The site on this carrier domain-containing protein posed a mixed chemical problem: its helices and loops placed nonpolar side chains beside acidic ones, so a binder had to cover the former without stripping the latter of water or polar partners. All structures and effects below came from a structure prediction model, and real binding may differ.

Target: MRDRIKDIVFQALKELNAELEINIFDELSENTAIYENLESINLLDLIVEIEDLLQKEFGKYIQIADENSMNVEQTIFKTIASTIDGILEKVS

Starting minibinder: DEEEDEEEDEEDEIEELKKDVKRLQKIIKRLEKRKDQRSPEQAVLLDRFIEELKDLIEEVDQIEDSEDVDDIREELDEIADRLFEVISQPRNN

Computed backbone of the complex, before any changes:
Amino acid sequence: MRDRIKDIVFQALKELNAELEINIFDELSENTAIYENLESINLLDLIVEIEDLLQKEFGKYIQIADENSMNVEQTIFKTIASTIDGILEKVS
Amino acid sequence: DEEEDEEEDEEDEIEELKKDVKRLQKIIKRLEKRKDQRSPEQAVLLDRFIEELKDLIEEVDQIEDSEDVDDIREELDEIADRLFEVISQPRNN
Repeated sequence: MRDRIKDIVFQALKELNAELEINIFDELSENTAIYENLESINLLDLIVEIEDLLQKEFGKYIQIADENSMNVEQTIFKTIASTIDGILEKVS
Repeated sequence: DEEEDEEEDEEDEIEELKKDVKRLQKIIKRLEKRKDQRSPEQAVLLDRFIEELKDLIEEVDQIEDSEDVDDIREELDEIADRLFEVISQPRNN
């Protein structure tokens, strides 16, 4: 389960990186910072892409956006690892 | 001979504004495809946001100074924040 979520998060970040035409996410690891490197529009784009990929993978809509997503202290999007673990909790 | 490049930094900011408006429009269109997740009230809000973004494109075409760029960026960020509030709502509405 965690590996499937990791693949989705990596895929979404690679697509975002290509769209932004920058090198922030050229090399991904689980300790890569996400939130501090994105503007609000980019994080919104990432969230929507992840939710669409989750629906394709699991056959149901899983909402990962919540009131804390844009809160620097509460967000699951601090790093790739925290994003994966936050999503894993929601799908479990 | 390089000091005129700084006036082109404003043009780069304008182009980035245009790209960000288009990115947000694409996000809204993806959200509109989620029929099961959208209430009638959310659908009206998404349509309104698209119209606000069309107005921002016209404002970008009429930029005269750097203060105009800052103002339009702030408006764009407000639309993004309002859109985020829509997608963060619990599904039991």

In the 93-residue binder, helix 3 lay over target L44 and M70, helix 1 ran past target I41 and V48, and R30 and R34 met target carboxylates. Each variant carried swaps made in the template, the best design up to that point.

## K26R/L83I

The K26R/L83I variant's predicted affinity sank below the template's. In helix 1, R26 gained a salt bridge to target E19, and in helix 3, I83 still touched target L44. However, binder R34 lost its hydrogen bonds to target Y61 and the V48 backbone. The branched isoleucine may have altered how the binder sat.

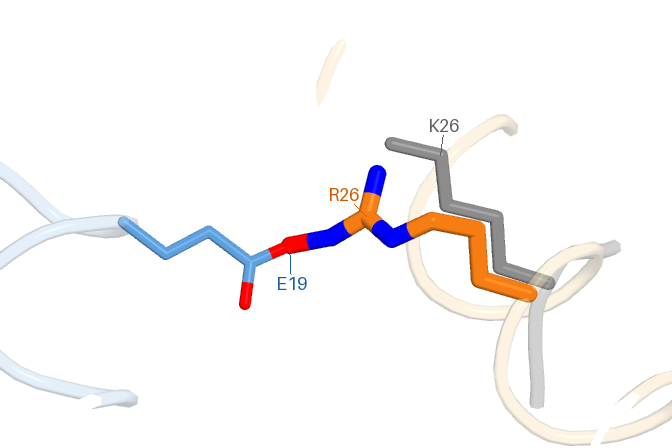
K26R near target E19, with the old side chain gray, the new one orange and target residues blue. Dashes in these pictures mark polar contacts in a single prediction; only those that persist from model to model count as bonds in the text.

## A43V/R73K/F84L

For A43V/R73K/F84L, predicted binding stayed about level. In helix 3, L84 kept phenylalanine's contacts with target L44 and M70 and exchanged S69 for S40 and L43, suggesting that an aromatic ring was dispensable. K73 paired with target E39, but binder D77 also approached that like charge. V43 made no steady contact.

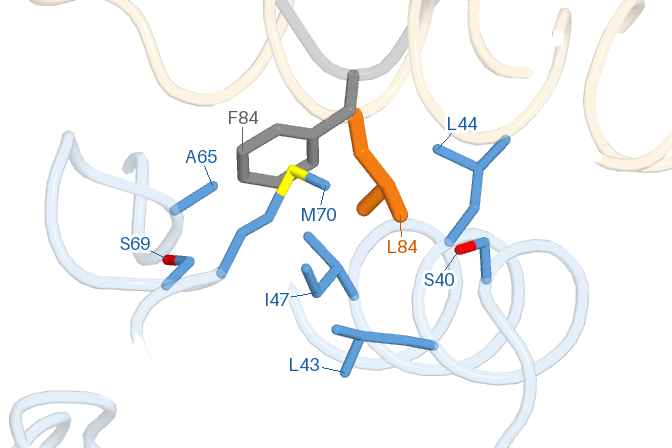
F84L among target S40, L43, L44, I47, A65, S69 and M70.

## R30Q/L83K

When R30Q/L83K entered the binder, predicted affinity fell steeply. No reliable complex emerged. The swaps removed R30's salt bridges to target D45, E49 and D52 and put a charge where L83 had covered target L44, a plausible desolvation cost.

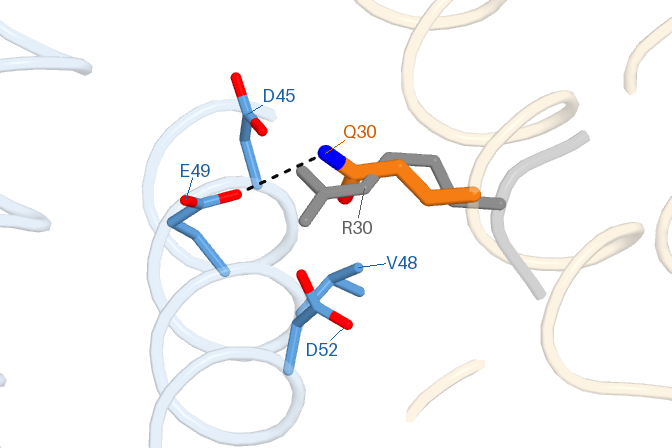
R30Q near target D45, V48, E49 and D52.

## D1S/L76V

With D1S/L76V, the binder's predicted affinity rose, and this variant became the template. Position 1 made no steady contact either way. In helix 3, V76 only grazed target I41, which leucine had rested against, while binder A80 moved onto I41 and K26 paired with target D45. The smaller side chain may have let the helices settle closer.

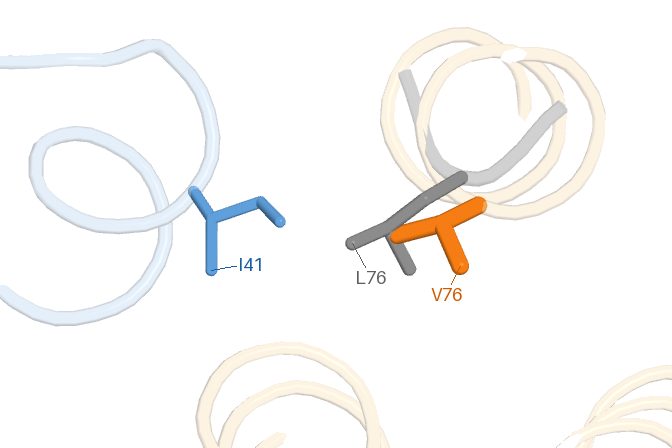
L76V beside target I41.

## K19Y/L83Y/F84E

The assessment of K19Y/L83Y/F84E was a large predicted decline, with no dependable docked structure. Binder K19 had only brushed target E21, whereas L83 had covered target L44, and F84 target L44, I47 and M70. A bulkier phenol and a carboxylate probably suited that nonpolar patch poorly.

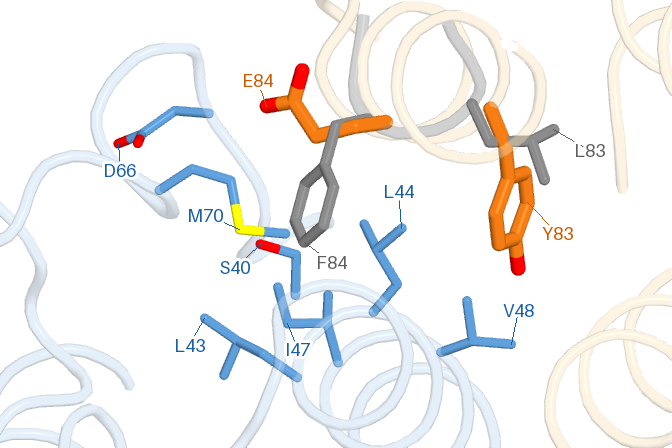
F84E and L83Y near target S40, L43, L44, I47, V48, D66 and M70.

## R38Y/V76M

The R38Y/V76M variant's computed affinity dropped below the template's. Neither Y38, in a loop, nor M76 held a steady contact, and binder D20 and R23 left target I41. The longer methionine may have disturbed the fit around I41.

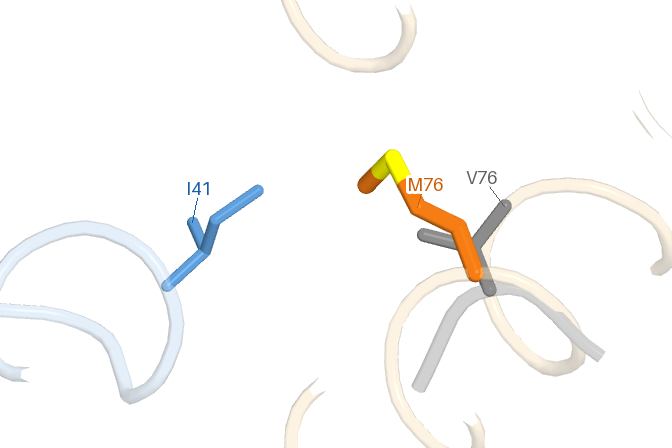
V76M beside target I41.

## L83F/F84E

For L83F/F84E, predicted binding went down sharply. F83 scarcely reached target L44, and E84 lost target I47 while laying its acidic side chain against L44 and M70, probably at a desolvation cost. Binder R38 gained a salt bridge to target E51, but K26 lost target D45, R30 lost target D52, and R34 lost its backbone hydrogen bond to target V48.

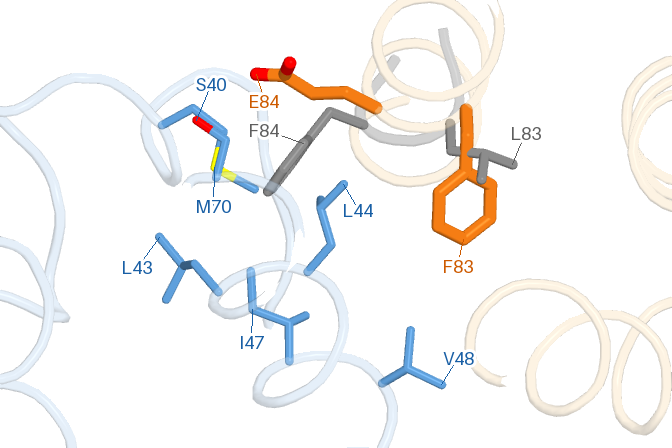
F84E and L83F near target S40, L43, L44, I47, V48 and M70.

## V76M/R82A/R91T

Introducing V76M/R82A/R91T lowered predicted affinity greatly. M76 now reached target I41, and T91, in the terminal loop, hydrogen-bonded to target Q63, which arginine had only skimmed. Position 82 made no steady contact. Binder D20 and R23 again left I41, implicating methionine, and K26 lost target D45. These changes did not readily explain so large a decline.

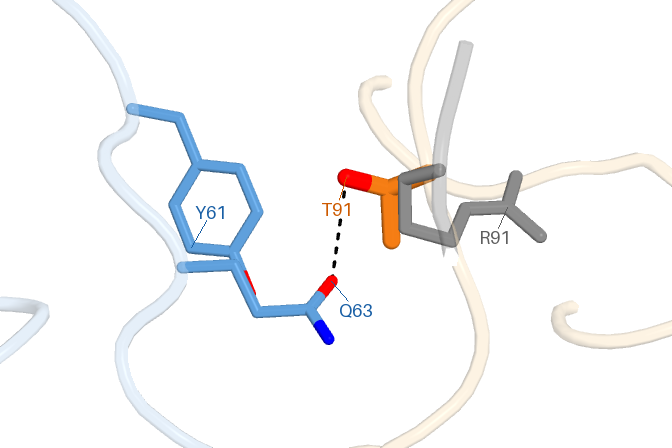
R91T near target Y61 and Q63.

## K26R/Q37H

With K26R/Q37H, predicted affinity stayed roughly where it was. R26 preserved lysine's salt bridges to target E19 and D45, and the loop residue H37 leaned on target Y61 as glutamine had. This made L83I the likelier liability in the first variant, although the template had since changed.

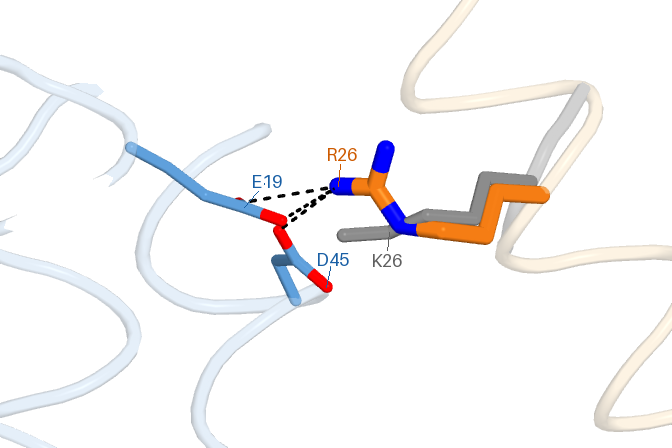
K26R near target E19 and D45.

## R34H/F84D

The assessment of R34H/F84D was a predicted decline. H34 touched target Q55 and Y61 but lacked arginine's salt bridges to target E51 and D52 and its hydrogen bonds, consistent with a shorter, mostly neutral side chain. D84 placed a charge against target L44 and M70 and lost I47, while binder L83 left L44. Either swap could have contributed.

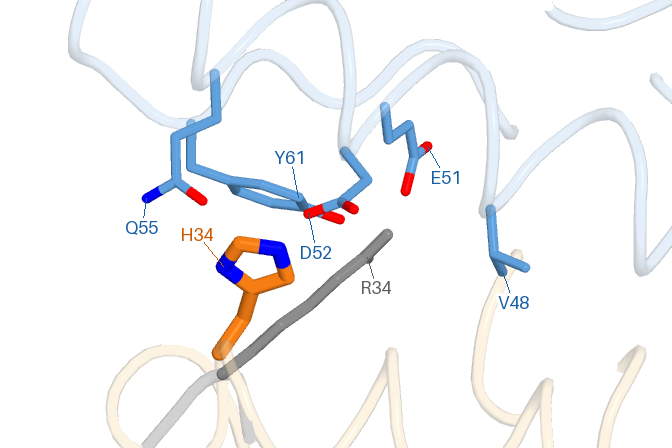
R34H near target V48, E51, D52, Q55 and Y61.

## L31I/I87T/Q89F

The L31I/I87T/Q89F variant's predicted affinity sank far below the template's. I31 met target V48 more fully, but binder R34 lost its hydrogen bond to that residue's backbone. Positions 87 and 89 kept their backbone hydrogen bonds to target Q63. The smaller, more polar T87 retained target L44 but gave up I47 and A65, a possible source of the loss.

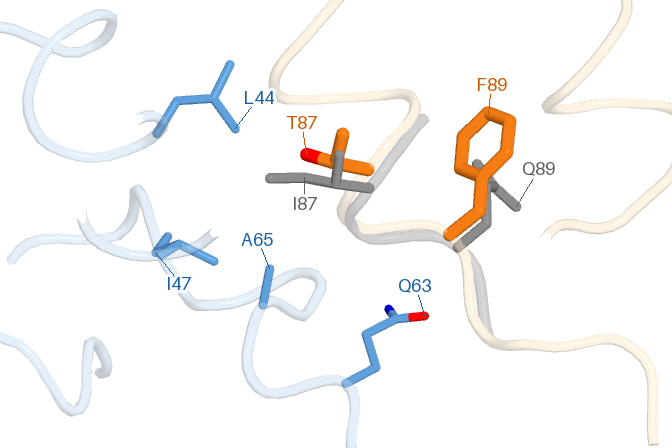
I87T and Q89F near target L44, I47, Q63 and A65.

## K26Q/F84L/I87L

For K26Q/F84L/I87L, computed binding barely moved. Q26 lost the salt bridges to target E19 and D45, while L84 contacted target S40, L43, L44 and M70, and binder D81 hydrogen-bonded to S40. L87 gave up target I47 and A65 just as threonine had, so nonpolar bulk there may have mattered more than those particular contacts.

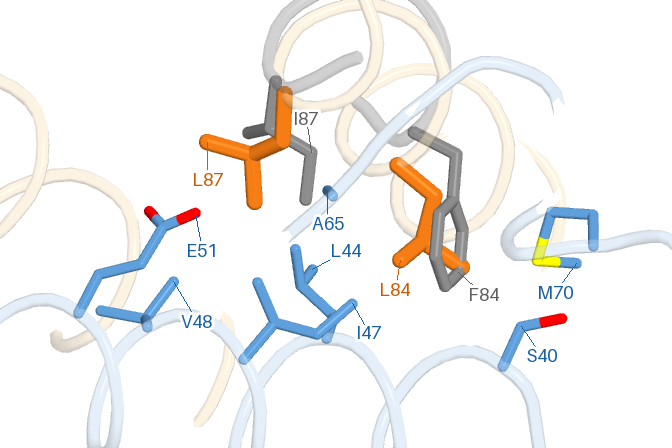
F84L and I87L near target S40, L44, I47, V48, E51, A65 and M70.

## R30M/Q37E

When R30M/Q37E entered the binder, predicted affinity largely held. M30 formed no salt bridges but lay along target V48, E49 and D52. E37 stayed on target Y61, and binder I87 gained target V48. A long, flexible side chain apparently sufficed at position 30, pointing toward L83K in the earlier R30Q/L83K decline.

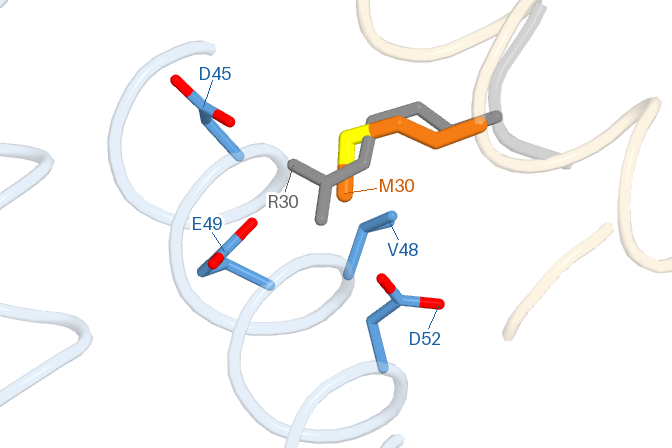
R30M near target D45, V48, E49 and D52.

## R30Y/L83E

With R30Y/L83E, predicted affinity fell. Y30 kept target V48 and replaced arginine's salt bridges with a hydrogen bond to target E51, while binder R34 lost its links to E51 and the V48 backbone. The rigid ring may have competed with R34. E83 hardly contacted target L44, weakening its nonpolar cover.

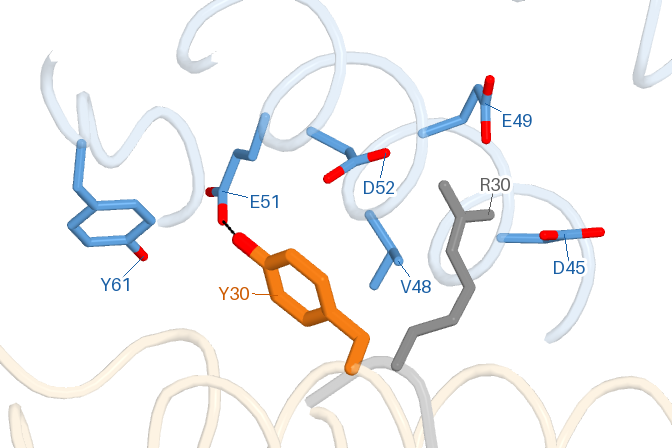
R30Y near target D45, V48, E49, E51, D52 and Y61.

## Q62Y/D70R/F84L

The assessment of Q62Y/D70R/F84L was a predicted improvement, and this variant became the template. L84 exchanged target I47 for S40 and L43 while keeping L44 and M70. Binder D81 hydrogen-bonded to S40 and S88 reached target A65, although R23 left target I41 and K26 left D45.

Binder Y62 and R70 made no steady contact, but D70R made the binder less negative, which may have suited this acidic target. Because earlier F84L variants had been neutral, the gain could not be assigned to leucine alone.

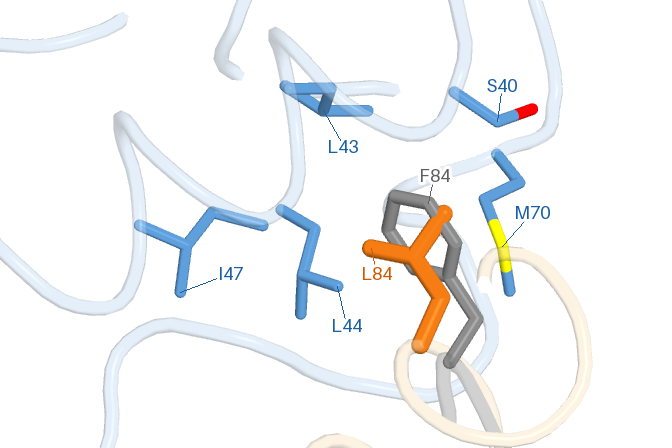
F84L among target S40, L43, L44, I47 and M70.

## E10L/D12R

The E10L/D12R variant's predicted affinity stayed about level with the template's. Both positions lay early in helix 1, without steady target contact before or after. Removing negative charge was therefore not enough, at least here.

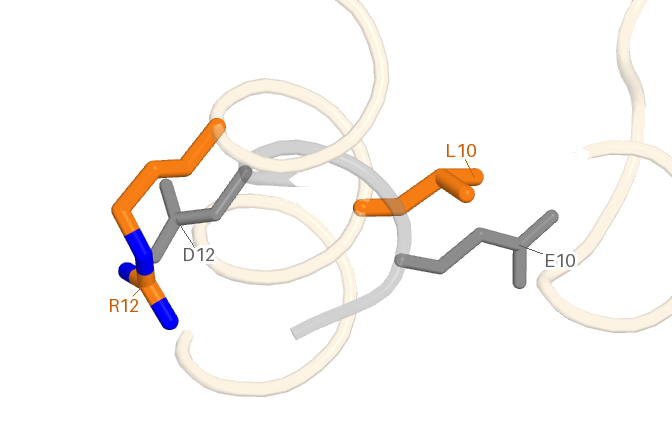
E10L and D12R, with no target residue close enough to be drawn.

## R23K/L84A/I87D

For R23K/L84A/I87D, predicted binding went down steeply. K23 traded a salt bridge to target E19 for contacts with target I41 and N42. A84 only grazed target L44 and M70, and D87 lost target I47 and A65 while approaching the like-charged E51. Binder D81 and S88 also lost their hydrogen bonds to the target. Poor nonpolar coverage and charge repulsion were the likely causes.

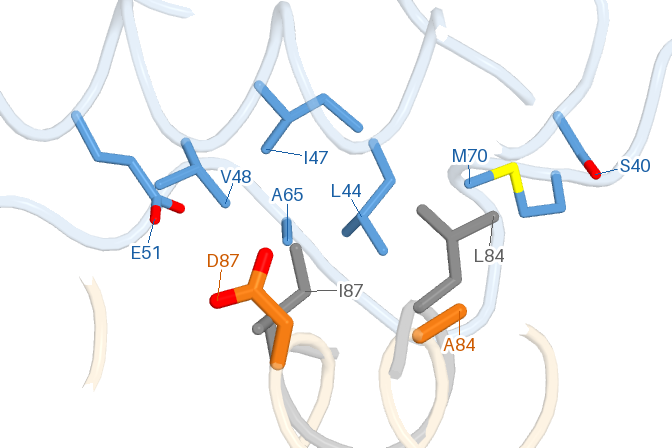
I87D and L84A near target S40, L44, I47, V48, E51, A65 and M70.

## Final design and site requirements

The best design carried D1S/L76V and Q62Y/D70R/F84L. Its interface was modelled with confidence, and its predicted binding exceeded that of the start.

Final sequence: SEEEDEEEDEEDEIEELKKDVKRLQKIIKRLEKRKDQRSPEQAVLLDRFIEELKDLIEEVDYIEDSEDVRDIREEVDEIADRLLEVISQPRNN

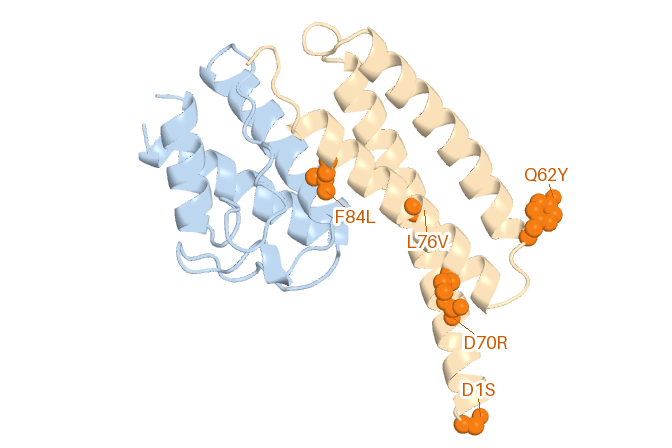
The whole final complex, with the target pale blue, the binder pale orange and side chains that differ from the start as orange spheres.

Although no swap was tested alone, the predictions favored a nonpolar helix 3 face over target L43, L44, I47, A65 and M70: leucine at binder position 83, leucine or phenylalanine at 84, and isoleucine or leucine at 87. Every variant that put a charge at these positions lost ground, as did those that replaced L83 or placed alanine at 84 or threonine at 87. Near target I41, which binder D20, L24 and A80 covered, they favored a compact valine at 76 and disfavored methionine.

Around that core, the predictions favored keeping binder R34 paired with target E51, D52 and the V48 backbone, along with backbone hydrogen bonds from positions 87 and 89 to target Q63. Position 30 accepted long, flexible arginine or methionine, while positions 26 and 37 tolerated several polar side chains. Extra salt bridges at the edge did not rescue variants with a disrupted nonpolar core.